Side-chain replacements in a minibinder against a bacterial PemK-like protein

The target was a bacterial PemK-like protein with the sequence: MRRDFRLPEWDEQHLNGRGLPWETIVDGKQRCLLVHDWALPEGYNHPKVSALLLIPSAYPEAALDMVYFRPDLQRSDGKKIPAVSNHSVAGEPWQRWSRHYTSANPWRVGVDDISTHLTLVDHWLAREFDR

The starting minibinder had the sequence: SPSFFLSANGNGALSDEELQAYLEYRKREKQEIKEFLRANGVPEEEVKRIMREGNVSPSFLESIRAARAAAAQ

Structure prediction before any mutation:
Amino acid sequence: MRRDFRLPEWDEQHLNGRGLPWETIVDGKQRCLLVHDWALPEGYNHPKVSALLLIPSAYPEAALDMVYFRPDLQRSDGKKIPAVSNHSVAGEPWQRWSRHYTSANPWRVGVDDISTHLTLVDHWLAREFDR
Amino acid sequence: SPSFFLSANGNGALSDEELQAYLEYRKREKQEIKEFLRANGVPEEEVKRIMREGNVSPSFLESIRAARAAAAQ
Repeated sequence: MRRDFRLPEWDEQHLNGRGLPWETIVDGKQRCLLVHDWALPEGYNHPKVSALLLIPSAYPEAALDMVYFRPDLQRSDGKKIPAVSNHSVAGEPWQRWSRHYTSANPWRVGVDDISTHLTLVDHWLAREFDR
Repeated sequence: SPSFFLSANGNGALSDEELQAYLEYRKREKQEIKEFLRANGVPEEEVKRIMREGNVSPSFLESIRAARAAAAQ
């Protein structure tokens, strides 16, 4: 597992506590957090996926945004997942989910971190089936 | 409470209520740590740095309490 850069100590402790393999990778100027073996709810074409977050240099003051999955996720019922696209990150294709913080659920400096963002990612995965 | 997040993610489903509960838990936890640091004489600029770096382990917090106790003697 690569450790190309350090996350805030709190985040590293949180990730270690999850018991999933995780990596930090620098790809050119991009700082990436990869979390492997991320469990998916029923209804996707895979039981597990790798998740990738882009980590801005000013994180945690700068917000996290979106999430990237590998391999590509599809709904088993054939309905399309909206606002997804293919992006190359670290020499591999990743499926980007365009999901954002909003005025109703903003990034809160001093509160939000990798743990709250990953919790929001799980929420995005689950709510997809409310369509 | 440390396992709340892991349990929710282990099922792969997360309701709106579970999301909001986790966000409120994290907010309260971080507020309490900031208040603890301020009460033990840590200057505000250092509080901001500590929270940014996330160096808030139980052993670190106990070291802050111990240093205050020693200085008060």

All structures and binding outcomes described here were computed, and none was measured experimentally.

The first design made N9L and R52K in the starting binder, the initial reference. Loop residue N9 had grazed target R18, W38 and A39, while R52 in helix 3 had touched target P60 and formed a salt bridge with E61. With these replacements, binding was predicted to be far poorer. L9 met target R18 and T119, but K52 lost P60, and contacts with target L120, D122 and H123 thinned, suggesting a shifted fit.

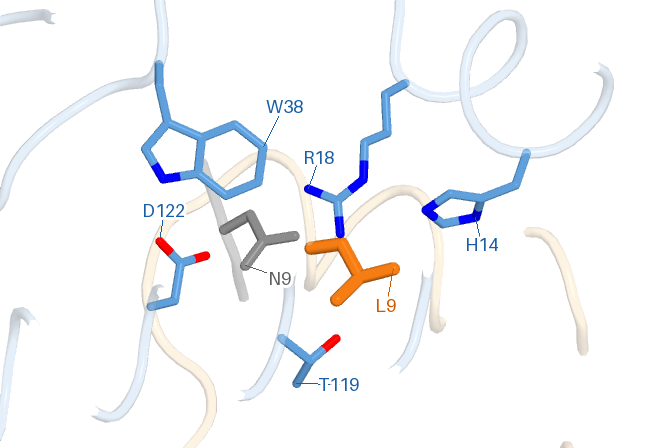
Binder N9L, with the old side chain in gray, the new in orange, and target H14, R18, W38, T119 and D122 in blue. These views use one predicted model apiece and draw its polar contacts as dashes; some don't hold up in repeat predictions, and the text doesn't count them.

The second design combined F5L in helix 1 with G54F in a loop. F5 had rested against target H14, R18 and S115, and G54 had shared a backbone hydrogen bond with target W10. The prediction was greatly reduced binding. The binder could not be placed reliably, so no contacts were available to explain the loss.

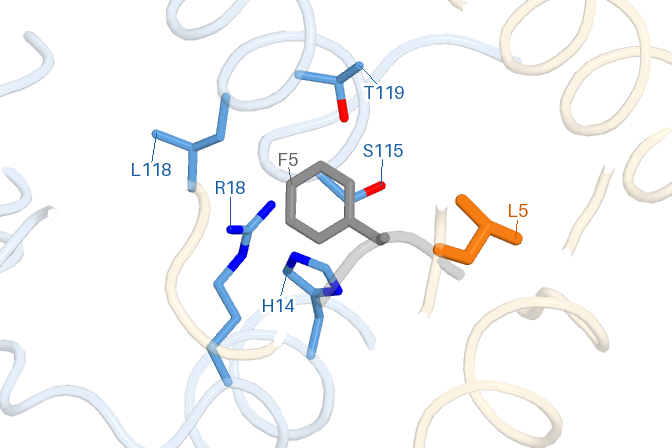
Binder F5L with target H14, R18, S115, L118 and T119.

Next came E29K, at a helix 2 position without lasting target contact, and R52Y, at the arginine beside target P60 and E61. The model expected binding to fall sharply. No dependable complex emerged. Tyrosine cannot form the salt bridge to E61, which may have contributed, although the earlier K52 design had kept that bridge and also fared badly.

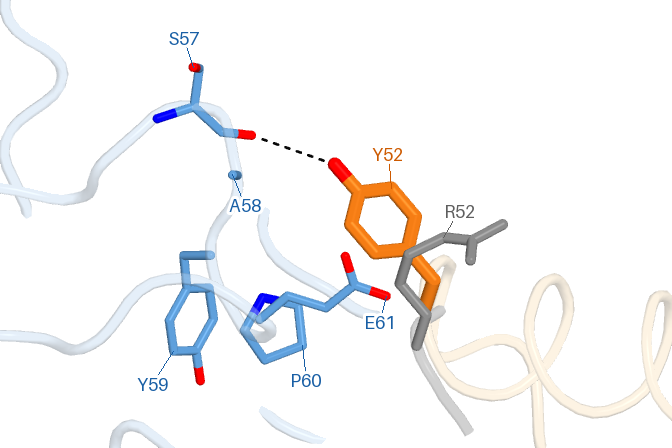
Binder R52Y beside target S57 through E61.

D16E and K30R lengthened two helix 2 side chains. D16 had hydrogen-bonded to target H123, while K30 had touched target W10, bonded to the V111 backbone and paired with D113. With both made, predicted binding was much poorer. The bound arrangement was uncertain. Since both charges were preserved, side-chain geometry probably mattered at one or both sites.

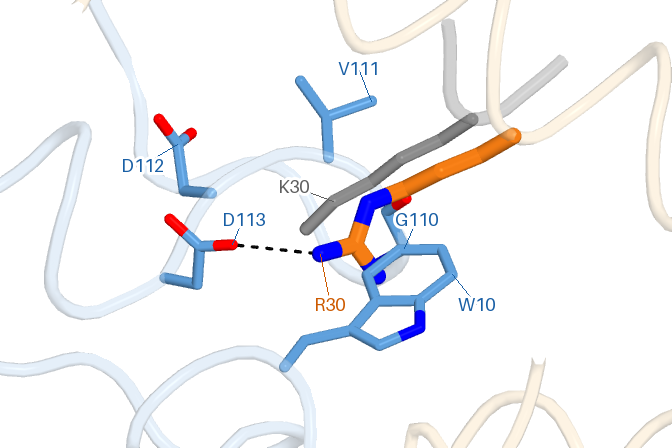
Binder K30R with target W10 and G110 through D113.

F5Y altered the ring lying against target H14, R18 and S115, and L14F a loop residue against target T119, D122 and H123. This pair was predicted to reduce binding. Y5 made no persistent contact, and F14 kept its backbone bond to H123 but lost T119. The larger side chains may have fitted less closely.

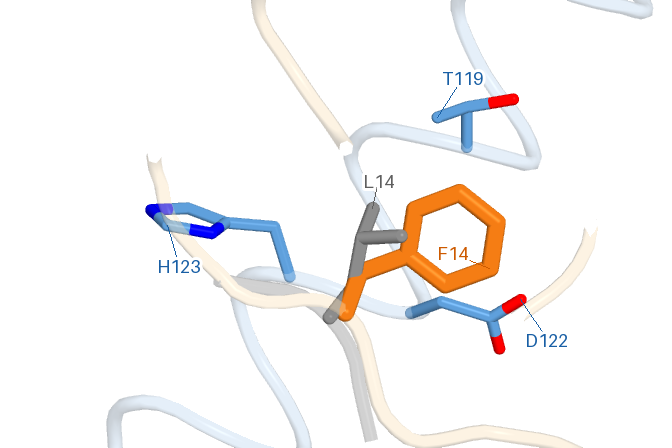
Binder L14F with target T119, D122 and H123.

Y22H and R26K lay one turn apart in helix 2. Both original residues had bonded to target S115 and touched T116; Y22 also reached target T119, and R26 paired with target D113. The model expected a steep fall in binding. It found no convincing placement, possibly because the shorter side chains could not span this polar network.

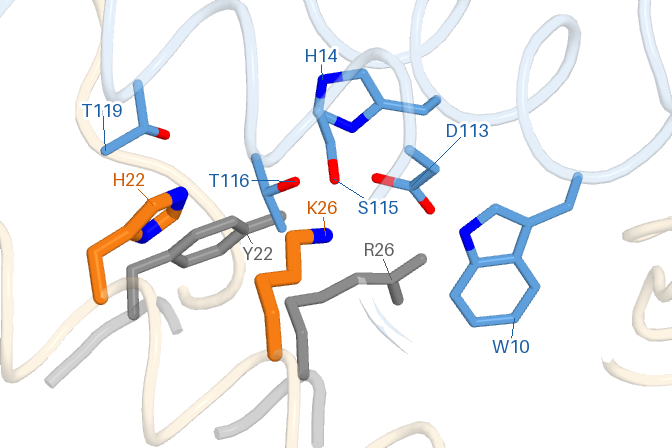
Binder Y22H and R26K with target W10, H14, D113, S115, T116 and T119.

Y22L removed the ring and hydroxyl facing target S115, T116 and T119, while K34E reversed a helix 2 charge that had no stable partner. Once they were made, binding was expected to be far poorer. The complex was poorly defined. Losing the S115 bond, or adding negative charge near an acidic target loop, could have been responsible.

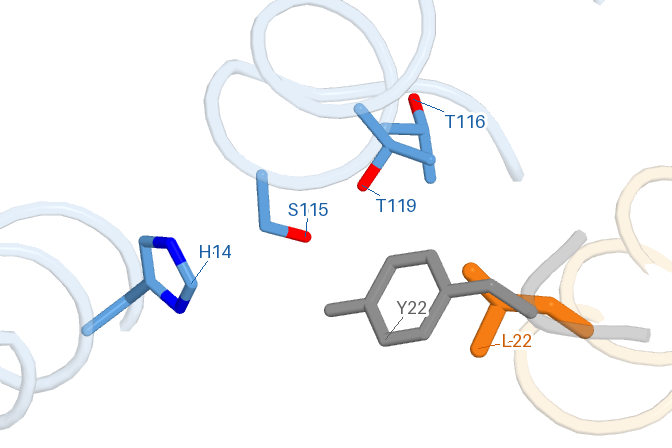
Binder Y22L with target H14, S115, T116 and T119.

L23R and K34R placed two arginines in helix 2, where L23 had touched only target T116 and K34 nothing consistently. The prediction was enhanced binding, and this design became the reference. R23 retained T116, bonded to target N105 and the P106 backbone, and formed a salt bridge with D112, despite the nearby positive charge of target R108. R34 bonded to the target G110 backbone, and binder Q20 and E24 engaged target N105 and R108, respectively. The long hydrogen-bond donors apparently suited this loop, though neither was tested alone.

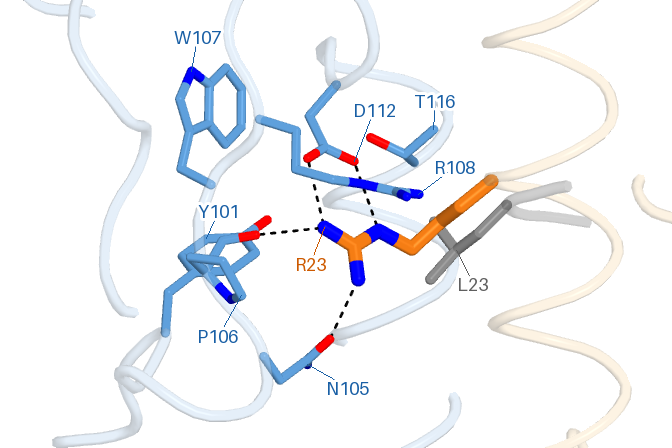
Binder L23R with target N105, P106, R108, D112 and T116.

L6Y changed a helix 1 residue touching target H14, and K30Q the lysine joining target W10, V111 and D113. The model expected binding to drop far below that of the new reference. No trustworthy structure resulted. Neutral glutamine cannot form the D113 salt bridge, a plausible cause, although L6Y could not be excluded.

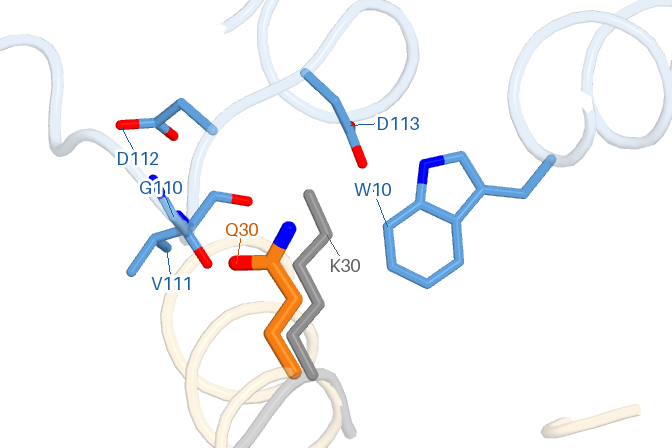
Binder K30Q, laid onto the earlier design's pose, with target W10 and G110 through D113.

L6A shortened the leucine beside target H14, and R23Y replaced the arginine bonded to target N105, P106 and D112. With these in place, binding was predicted to be poorer. A6 lost steady contact, Y23 touched only target T116, and the bonds from binder Q20 and E24 disappeared. A sparser polar network probably contributed.

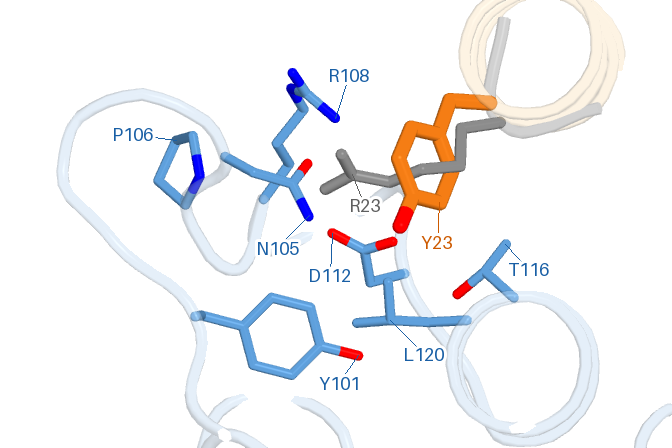
Binder R23Y with target N105, P106, R108, D112 and T116.

R23F was then paired with K30R, altering the residue facing target N105, P106 and D112 and that facing target W10, V111 and D113. The computed verdict was a large reduction in binding. The binder's position was unresolved, as in both earlier designs that replaced K30, which suggested a specific need for lysine.

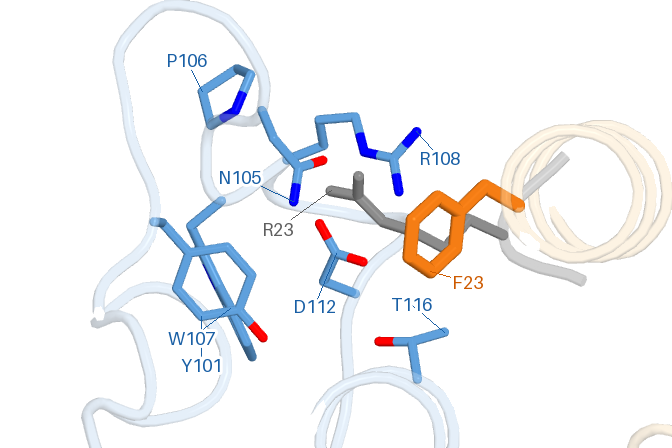
Binder R23F with target Y101, N105 through R108, D112 and T116.

Another design combined R23F, again removing the bonds to that target loop, with I33Y, at a helix 2 residue that had only brushed target W10. The model expected binding to hold about level, and the reference was retained. F23 lay against target R108 and T116, and Y33 against W10. This packing may have offset the lost bonds, and the tolerance of F23 further implicated K30R in the preceding result.

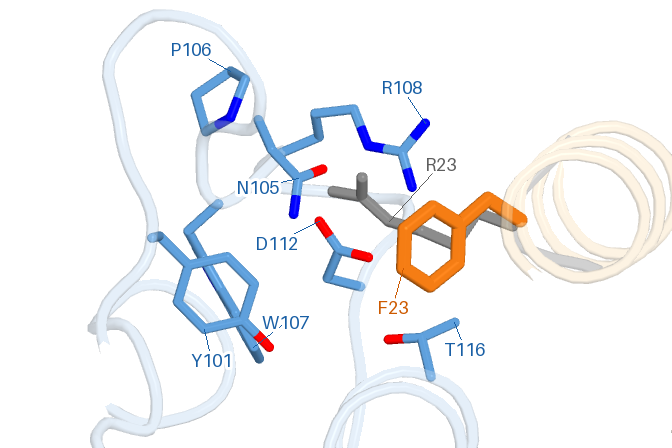
Binder R23F beside target N105, P106, R108, D112 and T116.

M51F in helix 3 and G54H both concerned target W10, which M51 had contacted and G54 had bonded through the backbone. With both introduced, predicted binding was far poorer. No reliable bound structure was obtained, perhaps because the added rings crowded the tryptophan.

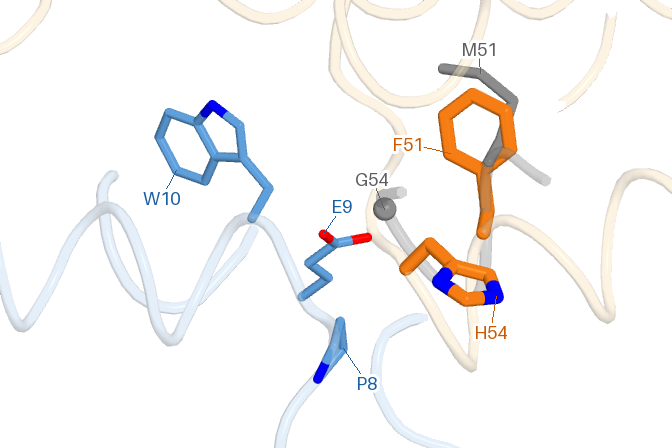
Binder M51F and G54H with target P8, E9 and W10.

S15T modified a loop residue skimming target H123, and Y22H revisited the tyrosine against target S115, T116 and T119. The prediction was little effect on binding, so the reference stood. H22 touched the same three residues and moved its hydrogen bond from S115 to T119. A polar ring thus seemed sufficient, casting suspicion on R26K in the sixth design, although the background had since changed.

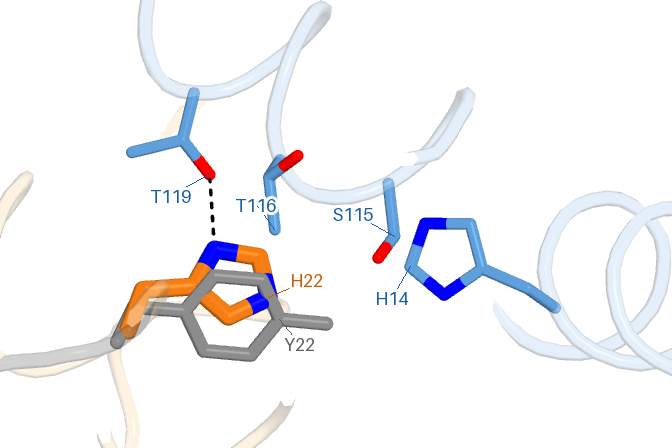
Binder Y22H with target H14, S115, T116 and T119.

L14I and N55K affected separate loops. In the reference, L14 had touched target T119 and made a backbone bond to H123, while N55 scarcely reached target E9. The model expected binding to rise, and both replacements were carried into a new reference. I14 kept the bond and settled against target D122 and H123, and K55 lay against E9, without a salt bridge. Binder R23 gained a backbone bond to target R108 as binder E24 lost its pairing there, and binder R26 reached target W10. A closer overall fit was the likely explanation, attributable to either replacement or both.

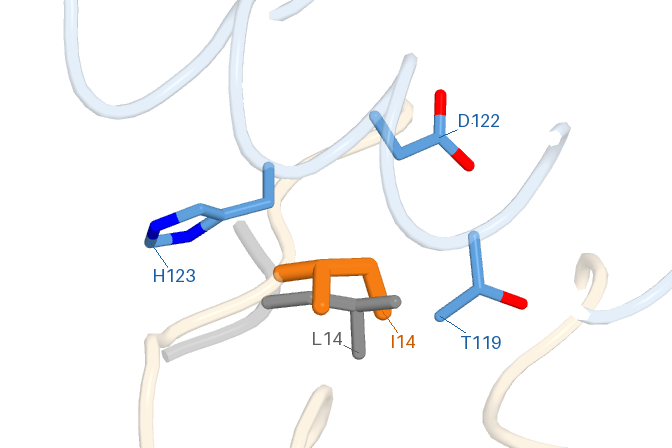
Binder L14I with target T119, D122 and H123.

I14L restored leucine beside target D122 and H123, while K27I replaced a helix 2 lysine resting on target V111. With this pair, binding was expected to be much poorer. L14 returned to target T119, I27 still touched V111, and binder R23 lost its backbone bond to target R108. These modest changes did not readily explain so large a loss.

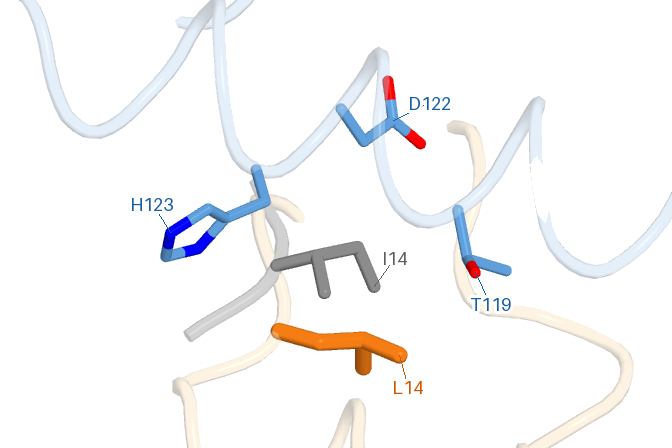
Binder I14L with target T119, D122 and H123.

G54K and K55W replaced the glycine bonded to target W10 and the lysine against target E9. The predicted result was strongly reduced binding. W55 contacted target E9, W10 and Q13, but K54 lost the backbone bond, and binder R23 and R52 lost contacts with target R108 and E61, respectively. All three designs replacing G54 had fared badly, so this loop may require a conformation that favors glycine.

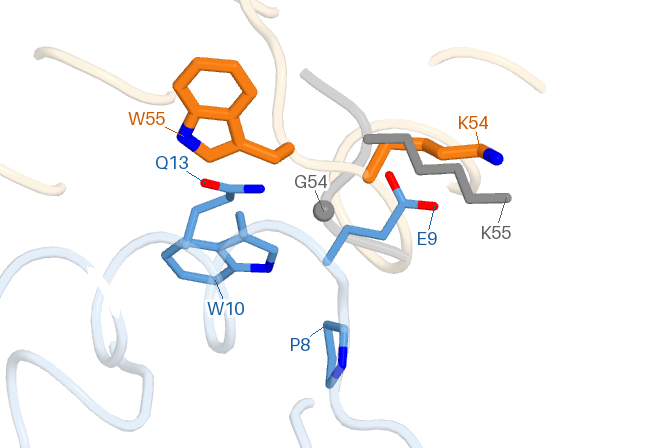
Binder G54K and K55W with target P8, E9, W10 and Q13.

The best design overall carried L14I, L23R, K34R and N55K. Its interface was modelled with confidence, and its predicted binding was far better than that of the starting binder.

Its sequence was: SPSFFLSANGNGAISDEELQAYREYRKREKQEIREFLRANGVPEEEVKRIMREGKVSPSFLESIRAARAAAAQ

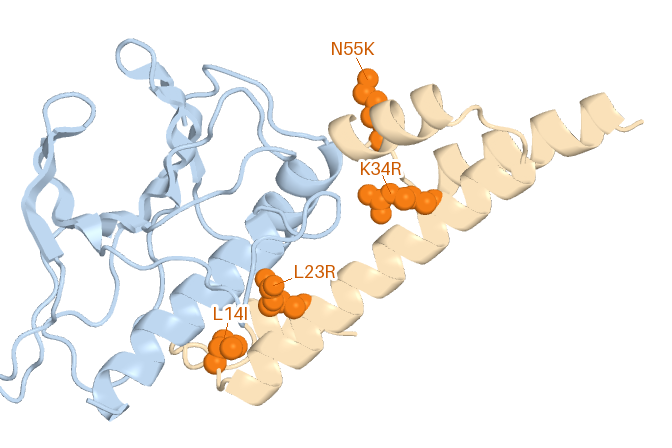
The final complex, with the target in pale blue, the binder in pale orange, and side chains differing from the start as orange spheres.

Because replacements came in pairs, preferences at single positions remained inferences. The predictions favored a helix 2 rich in long, positive side chains facing the target loop from N105 to D113. Binder R23 paired with target D112, binder R26 and K30 with target D113, and binder R34 bonded to the target G110 backbone. Binder position 22 suited a hydrogen-bonding ring, tyrosine or histidine, against target S115, T116 and T119, and phenylalanine was tolerated at position 23 alongside Y33.

On either side, the predictions favored aliphatic binder residues, I14 and L19, against target H123, and an enclosure of target W10 by binder I33, M51 and V56, with G54 supplying a backbone bond and K55 lying beside target E9. They disfavored every design that replaced binder K30 or G54 and, with less clear causes, those that altered F5, L6, R26, K27 or R52 or placed leucine at position 22.